Mutating a nanobody against small nuclear ribonucleoprotein F

The target is small nuclear ribonucleoprotein F: MSAGMPINPKPFLNGLTGKPVLVKLKWGQEYKGFLVSVDGYMNMQLANTEEVIEGSVTGNLGEVLIRCNNVLYIKGMEDDDEEGEMRD

The starting nanobody, numbered sequentially like the target, is: QVQLVESGGGLVQAGGSLRLSCAASGRTFDILAMGWFRQAPGKEREFVAAIIWSTGSTYYADSVKGRFTISRDNAKNTVYLQMNSLKPEDTAVYYCAASDPDVIVIRGLESYNYWGQGTQVTVSS

A model of the two together, with the target as the first chain:
Amino acid sequence: MSAGMPINPKPFLNGLTGKPVLVKLKWGQEYKGFLVSVDGYMNMQLANTEEVIEGSVTGNLGEVLIRCNNVLYIKGMEDDDEEGEMRD
Amino acid sequence: QVQLVESGGGLVQAGGSLRLSCAASGRTFDILAMGWFRQAPGKEREFVAAIIWSTGSTYYADSVKGRFTISRDNAKNTVYLQMNSLKPEDTAVYYCAASDPDVIVIRGLESYNYWGQGTQVTVSS
């Protein structure tokens, strides 16, 4: 099996558990949700999952399991605005 | 290329119990989720319960929580549905289902691409 990722992402994925994420598949589909768990094959369980098409939420899917070998990337969707506040 | 065979259905009095079994055979390596759906006469097929093969995580329809338990036996490639405290409204044909797509909407019947023949459960009042 190949995860399609350039490095071992397990420590990175564990750091995203419990957080909002965006998952992009190699075929173009995108899913937003909370990362609930990652199994030993790096399959990902998401909660409160939304399907995203061309940047727009198009459906609410609930609990979703994503097979790892088709993931192009996953990234955190946490708001980083606390860091970006400017005091100048 | 996956076959699913249900068993254990039948007639039971309200308040009683039944245990359904679903044996999977064929190319089962890629199956990530298995579950049960049911269809009462004149109604659409509805989600009952599912189990994630790799983690053992379980999901239930609200109408069966606390009464039904899904479990698995990895050695036999079999899932079970223990149905307790049965009600007349649980009367339906129960279908075993399995899923191997890249993305599985766990409660969505469209994500399940292998189906058993169905087994009748009838709960008399």

All structures here are models, so every effect on binding is a prediction rather than a measurement.

The first variant changes nanobody Thr55 to Met and Tyr59 to Phe, both in CDR2, and predicted affinity is higher. Thr55 touches target Asp39, and both old residues hydrogen-bond to target Gln45. Those bonds go, but the longer methionine spreads across target Ser37, Val38, Asp39, Asn43, Met44, Gln45 and Leu65, while Phe59 stays against target Glu63. Broader packing plausibly outweighs the lost bonds. This becomes the running best.

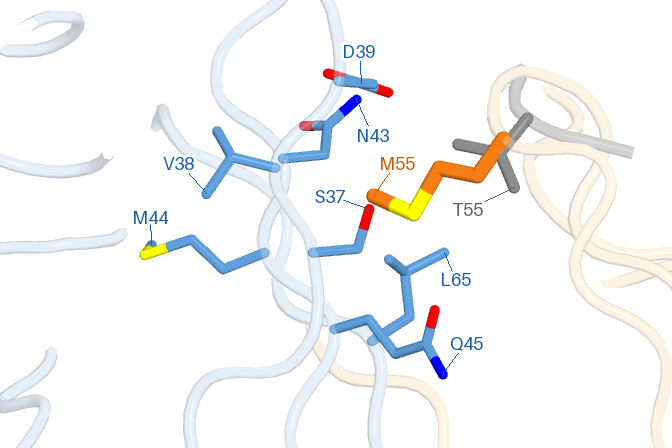
Thr55 to Met near target Asp39, Gln45 and Leu65, with the old side chain gray, the new one orange and target residues blue. Throughout, dashed lines are the polar contacts of just the one model drawn; the text follows the consensus of the predictions, so the two can differ.

Phe59 to Gln, with Asp102 to Glu and Ile106 to Met in CDR3, is strongly disfavored by the calculation. In the running best, Phe59 and Ile106 lie against target Glu63, and Asp102 makes a salt bridge to target Arg67 and a hydrogen bond to target Asn70. The variant cannot be placed reliably, so there are no new contacts to explain the loss. It is dropped.

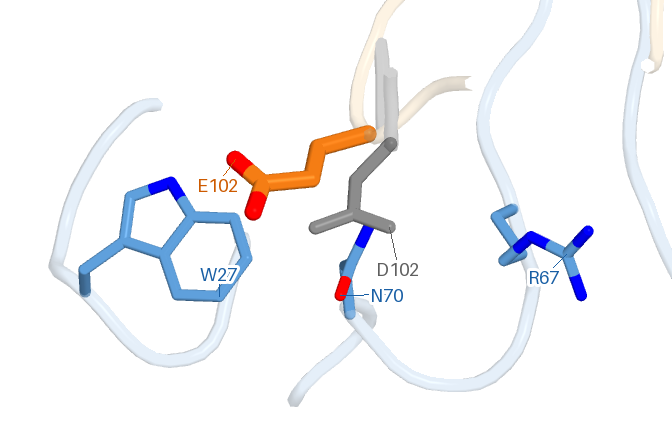
Asp102 to Glu, with target Trp27, Arg67 and Asn70.

With Phe59 to Tyr and Pro101 to Thr, computed binding is essentially unchanged. The restored hydroxyl bonds to target Gln45 again, while nanobody Met55 loses touch with target Ser37 and Leu65, perhaps an even trade. Position 101 in CDR3 only grazes target Arg67 as either residue. The running best stands.

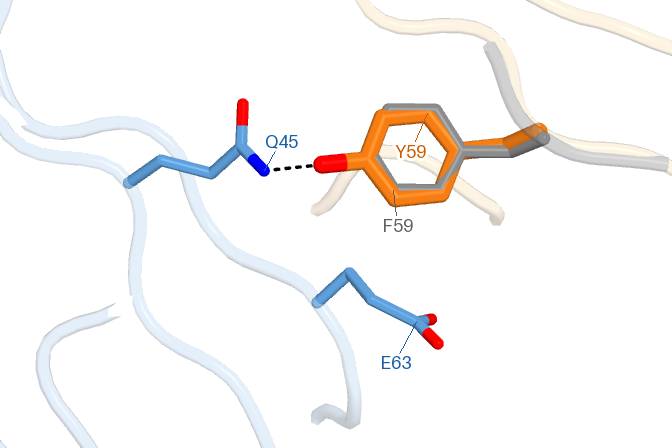
Phe59 to Tyr beside target Gln45 and Glu63.

Changing Pro101 to Arg, Asp102 to Gly and Val105 to Arg, all in CDR3, is computed to be favorable. Glycine gives up the salt bridge to target Arg67 but keeps the backbone pairing with it, and now bonds to target Asn70 through its own backbone. Arg101 remains peripheral, and Arg105 rests on target Leu61 as valine did. Added positive charge may suit this acidic target, or glycine may ease the loop's fit; the contacts do not say. All three mutations are carried forward.

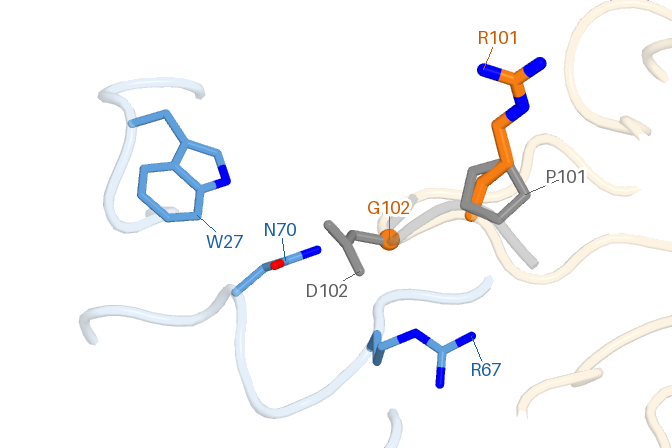
Asp102 to Gly and Pro101 to Arg, with target Trp27, Arg67 and Asn70.

Predicted affinity is lower for Phe59 to Tyr combined with Ile106 to Val. Tyrosine regains its bond to target Gln45, though nanobody Ile52 loses contact there. Val106 preserves both backbone pairing and packing with target Glu63. The shorter side chain may cover the surface less well, but the contacts show little cause. Neither mutation is kept.

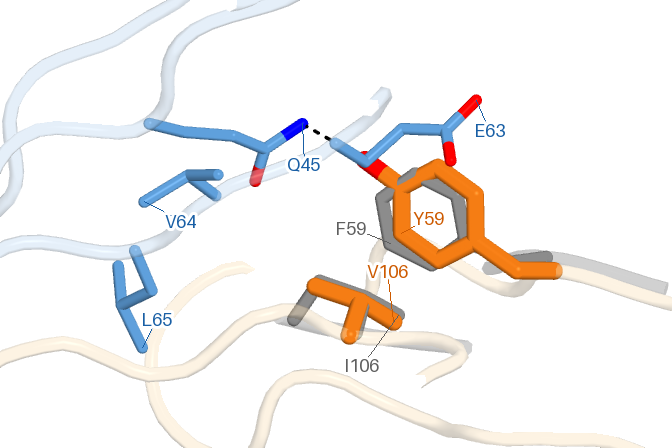
Ile106 to Val and Phe59 to Tyr near target Gln45, Glu63, Val64 and Leu65.

Ile106 to His together with Arg107 to His is predicted to be very harmful. His106 still touches target Glu63 but loses the backbone hydrogen bond. His107, shorter than arginine and mostly uncharged, forfeits the salt bridge to Glu63 and merely brushes target Leu61. This end of CDR3 seems to lose its anchor, despite a new bond from nanobody Arg105 to the Leu61 backbone. The running best is unchanged.

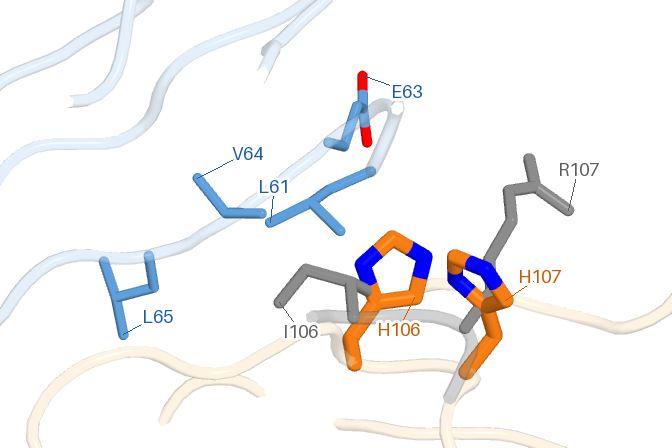
Ile106 to His and Arg107 to His, with target Leu61, Glu63, Val64 and Leu65.

Computed binding goes down with Phe59 to Tyr, Gly102 to Asp and Ile104 to Val. Tyr59 bonds to target Gln45 and Asp102 recovers the salt bridge to target Arg67. Val104, in CDR3, keeps its backbone pairing with target Leu65 but loses the packing isoleucine provides there. Polar groups must shed water to pair up, so the regained interactions may be worth little. The variant is set aside.

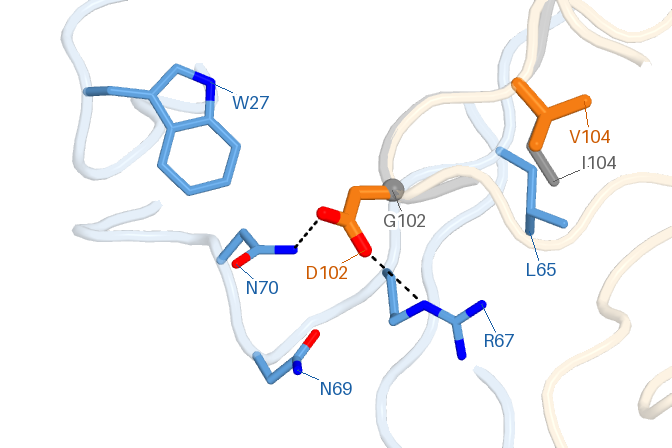
Gly102 to Asp and Ile104 to Val near target Leu65, Arg67 and Asn70.

Asp30 to Gly and Leu32 to Phe in CDR1, along with Arg107 to Lys, are computed to be highly unfavorable. Position 30 loses its backbone hydrogen bond to target Arg67. Phe32 retains leucine's contacts with target Leu65 and Arg67 and adds Asn43. Lys107, although still positive, finds no stable partner, suggesting that the salt bridge to target Glu63 depends on arginine's reach and shape. None of these is retained.

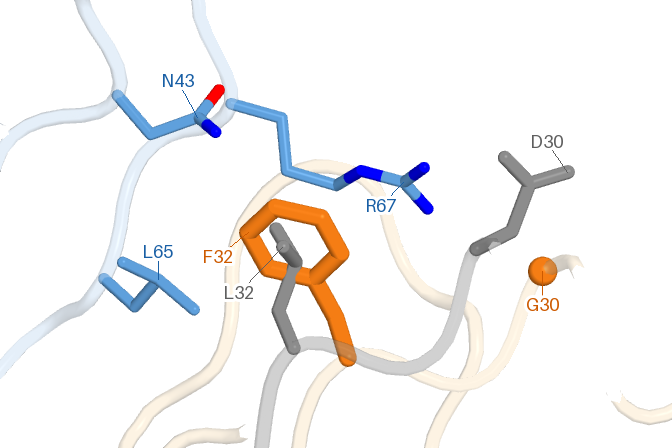
Leu32 to Phe and Asp30 to Gly, with target Asn43, Leu65 and Arg67.

The calculation disfavors a variant carrying Met55 to Asn, Phe59 to Tyr and Gly102 to Asp. Methionine's broad footprint, from target Ser37 across to Leu65, shrinks to a hydrogen bond with Gln45. Tyr59 also bonds to Gln45, and Asp102 again pairs with target Arg67. This roughly reverses the first variant's trade, and fits the idea that covering this patch matters more than hydrogen bonding to it. The running best holds.

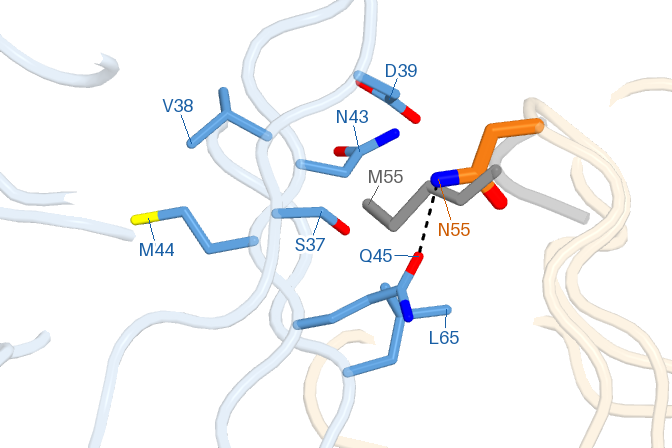
Met55 to Asn among target Ser37, Val38, Asp39, Asn43, Met44, Gln45 and Leu65.

For Asp100 to Pro plus Ile104 to Pro, both in CDR3, predicted affinity is far lower. The original residues make backbone hydrogen bonds to target Arg67 and Leu65, respectively. No trustworthy complex emerges, but proline lacks an amide hydrogen and restricts the backbone, so it could well disrupt the loop's pairing with the target strand. Both are discarded.

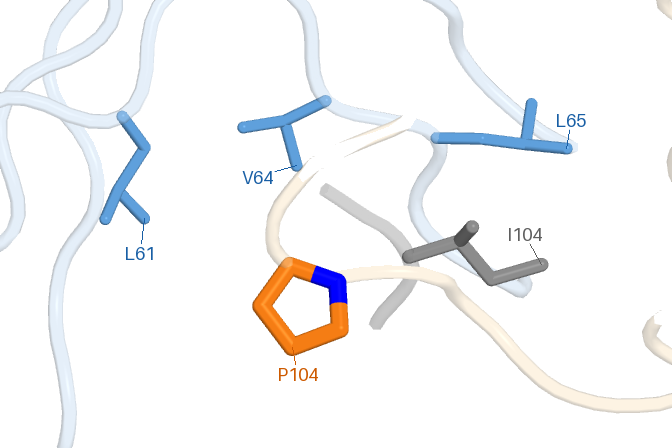
Ile104 to Pro near target Leu61, Val64 and Leu65.

In CDR2, Ile52 to Phe with Ser57 to Asn is predicted to be helpful. The larger ring keeps isoleucine's contacts with target Gln45 and Leu65 and extends to Asp39 and Asn43. Asparagine keeps serine's hydrogen bond to Gln45 and adds one to target Ser37. Nanobody Met55 withdraws from Asn43, Met44 and Gln45, so Phe52 appears to take over part of its patch. Either mutation could drive the gain, and the pair joins the running best.

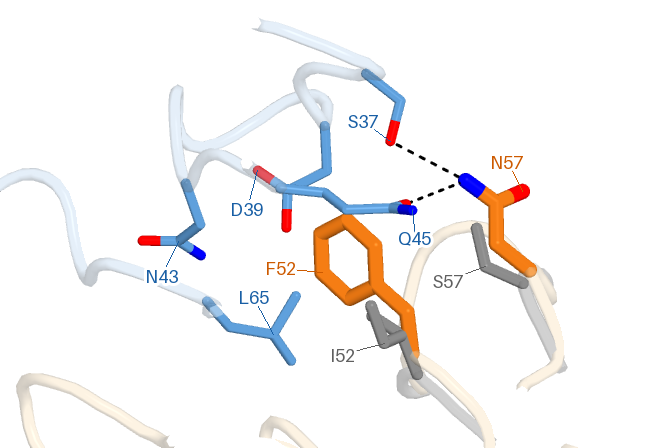
Ile52 to Phe and Ser57 to Asn, with target Ser37, Asp39, Asn43, Gln45 and Leu65.

Phe59 to Tyr, Gly102 to Glu and Arg105 to Lys send computed binding sharply down. Tyr59 adds its usual bond to target Gln45, Glu102 keeps the backbone pairing with target Arg67 and touches Asn70, and Lys105 still lies on target Leu61. Nanobody Phe52 slips off target Asn43, but these shifts hardly explain so large a drop. An acid at 102 is again a suspect. The variant is not adopted.

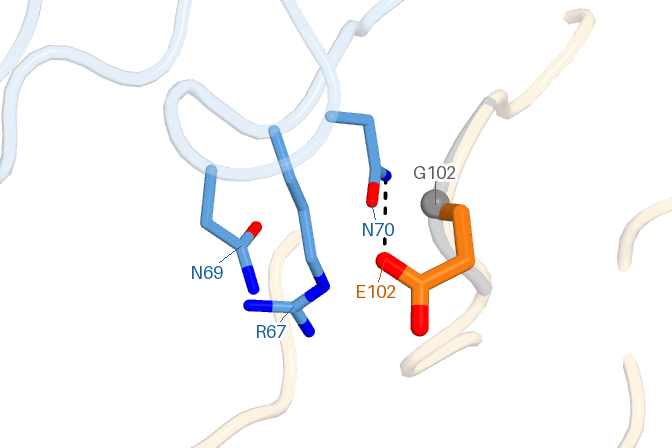
Gly102 to Glu beside target Arg67, Asn69 and Asn70.

The combination of Leu32 to Thr, Phe59 to Leu and Ile106 to Lys is heavily disfavored by the calculation. Thr32 keeps target Arg67 but loses Asn43 and Leu65, and Leu59 no longer reaches target Gln45. Lys106 trades Leu65 for Val64 and a hydrogen bond to Gln45. Nanobody Phe52 also loses target Asp39, Asn43 and Gln45, so the packing around Leu65 seems to loosen broadly. The running best stays.

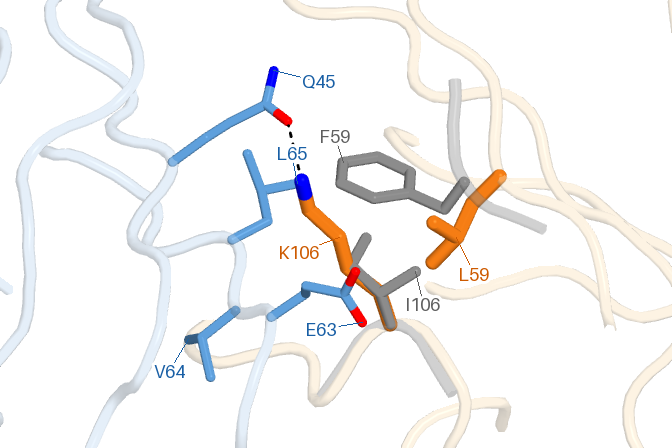
Ile106 to Lys and Phe59 to Leu, with target Gln45, Glu63, Val64 and Leu65.

Leu32 to Ile paired with Gly102 to Asp is computed to be unfavorable. Isoleucine, branched nearer the backbone, holds target Arg67 but misses Asn43 and Leu65, just as threonine does. Asp102 keeps hydrogen bonds to Arg67 and target Asn70, this time without a salt bridge, leaving little apparent return for its charge. Neither goes forward.

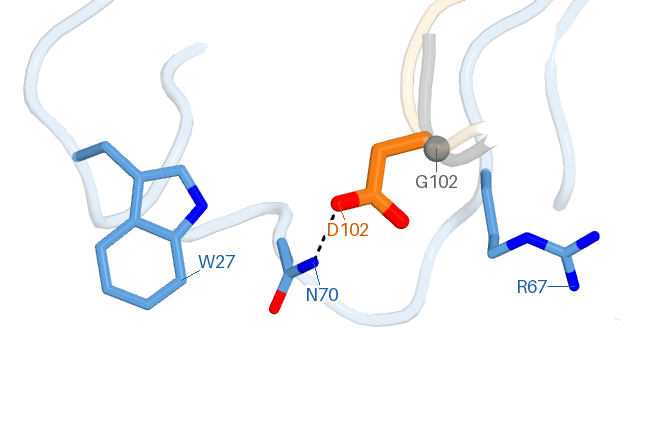
Gly102 to Asp near target Trp27, Arg67 and Asn70.

Ser54 to Asn in CDR2, with Ile106 to Met, is predicted to be harmless but no improvement. Asparagine reproduces serine's hydrogen bond and contact with target Asp39. Methionine matches isoleucine's backbone bond to target Glu63 and its packing against Glu63 and Leu65. This tolerance suggests Met106 was not the main problem when it accompanied Gln59 and Glu102. The running best is retained.

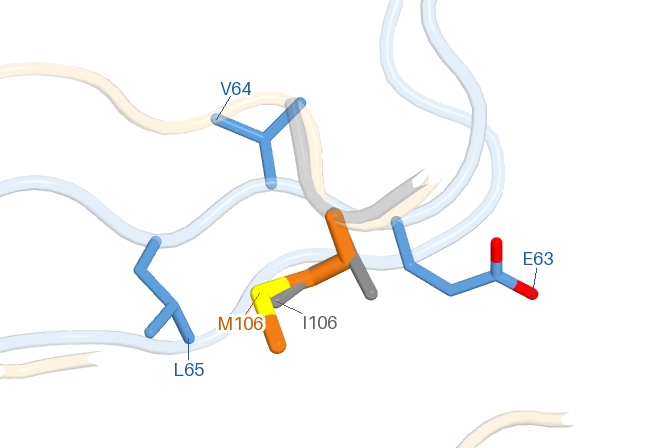
Ile106 to Met beside target Glu63, Val64 and Leu65.

Predicted affinity falls steeply with Phe29 to Ser in CDR1 and Ile104 to Lys. Phe29 normally rests against target Tyr41, and Ile104 pairs with the backbone of target Leu65. The modeled placement is too uncertain to read, though removing an aromatic contact and putting a charge beside a hydrophobic strand could each be costly. Both mutations are left behind.

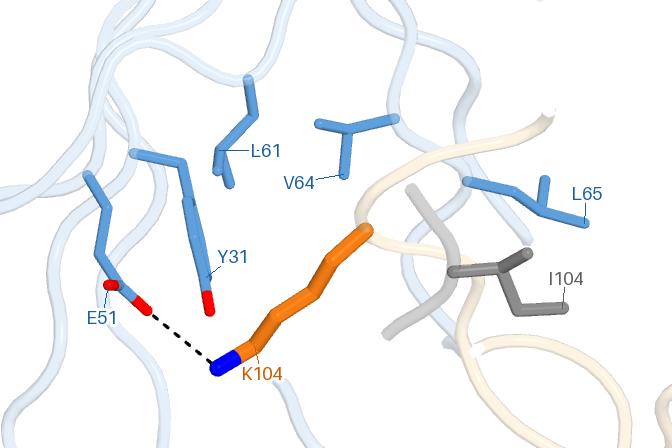
Ile104 to Lys, with target Tyr31, Glu51, Leu61, Val64 and Leu65.

A variant with Leu32 to Phe and Phe59 to Leu is computed to be very unfavorable. Phe32 touches target Asn43, Leu65 and Arg67 as leucine does, while Leu59 keeps target Glu63 but loses Gln45. Nanobody Trp53 moves onto target Asp39, Gln45 and Leu65, Phe52 leaves Asp39 and Asn43, and Ser54 loses its bond to Asp39. Either mutation may have pushed CDR2 into a poorer arrangement, and neither is kept.

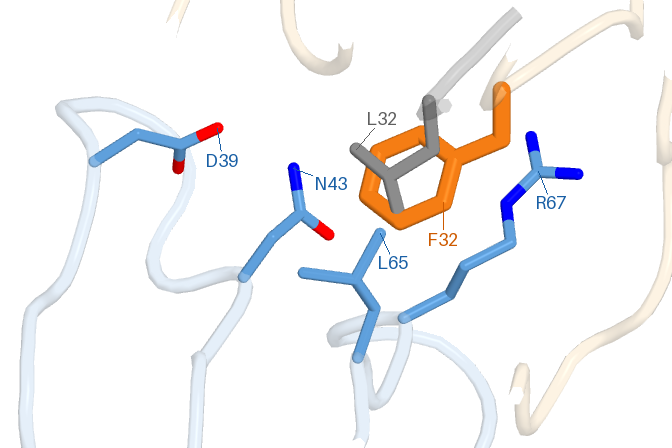
Leu32 to Phe near target Asp39, Asn43, Leu65 and Arg67.

The best design overall therefore carries Ile52 to Phe, Thr55 to Met, Ser57 to Asn, Tyr59 to Phe, Pro101 to Arg, Asp102 to Gly and Val105 to Arg. Its interface is confidently modeled, and its predicted affinity is far higher than at the start. Its sequence is: QVQLVESGGGLVQAGGSLRLSCAASGRTFDILAMGWFRQAPGKEREFVAAIFWSMGNTFYADSVKGRFTISRDNAKNTVYLQMNSLKPEDTAVYYCAASDRGVIRIRGLESYNYWGQGTQVTVSS

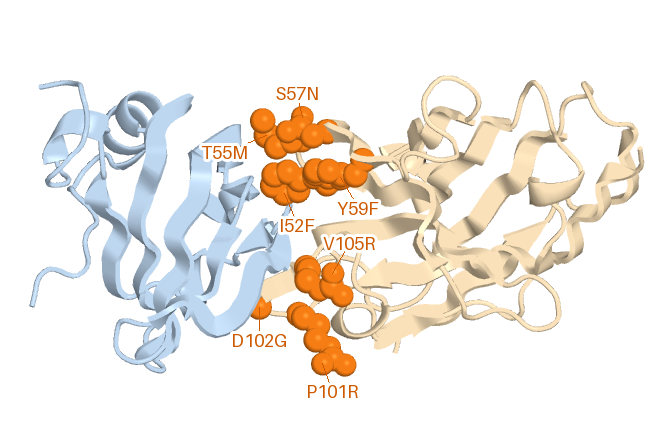
The whole final complex, with the target pale blue, the nanobody pale orange and side chains that differ from the start as orange spheres.

Against this target, the predictions favor a CDR3 whose backbone pairs with target Glu63, Leu65 and Arg67 through nanobody positions 106, 104 and 102. They favor glycine at 102, isoleucine at 104, isoleucine or methionine at 106, and arginine at 107 for the salt bridge to Glu63. Val103 and Arg105 cover target Tyr31 and Leu61.

In CDR2, they favor large nonpolar side chains at 52 and 55 over the patch around target Asp39 and Leu65, an aromatic ring at 59, and small polar residues at 54 and 57 to bond with target Asp39, Ser37 and Gln45. In CDR1, they favor keeping Phe29 against target Tyr41, Asp30 at target Arg67, and Leu32 reaching target Asn43 and Leu65.

The choices to avoid are proline in the pairing stretch of CDR3, acids at 102, lysine at 104 or 106, replacements for Leu32 or Arg107, and trading packing for an extra hydrogen bond. Because the mutations always came in groups, each of these single-position preferences remains an inference.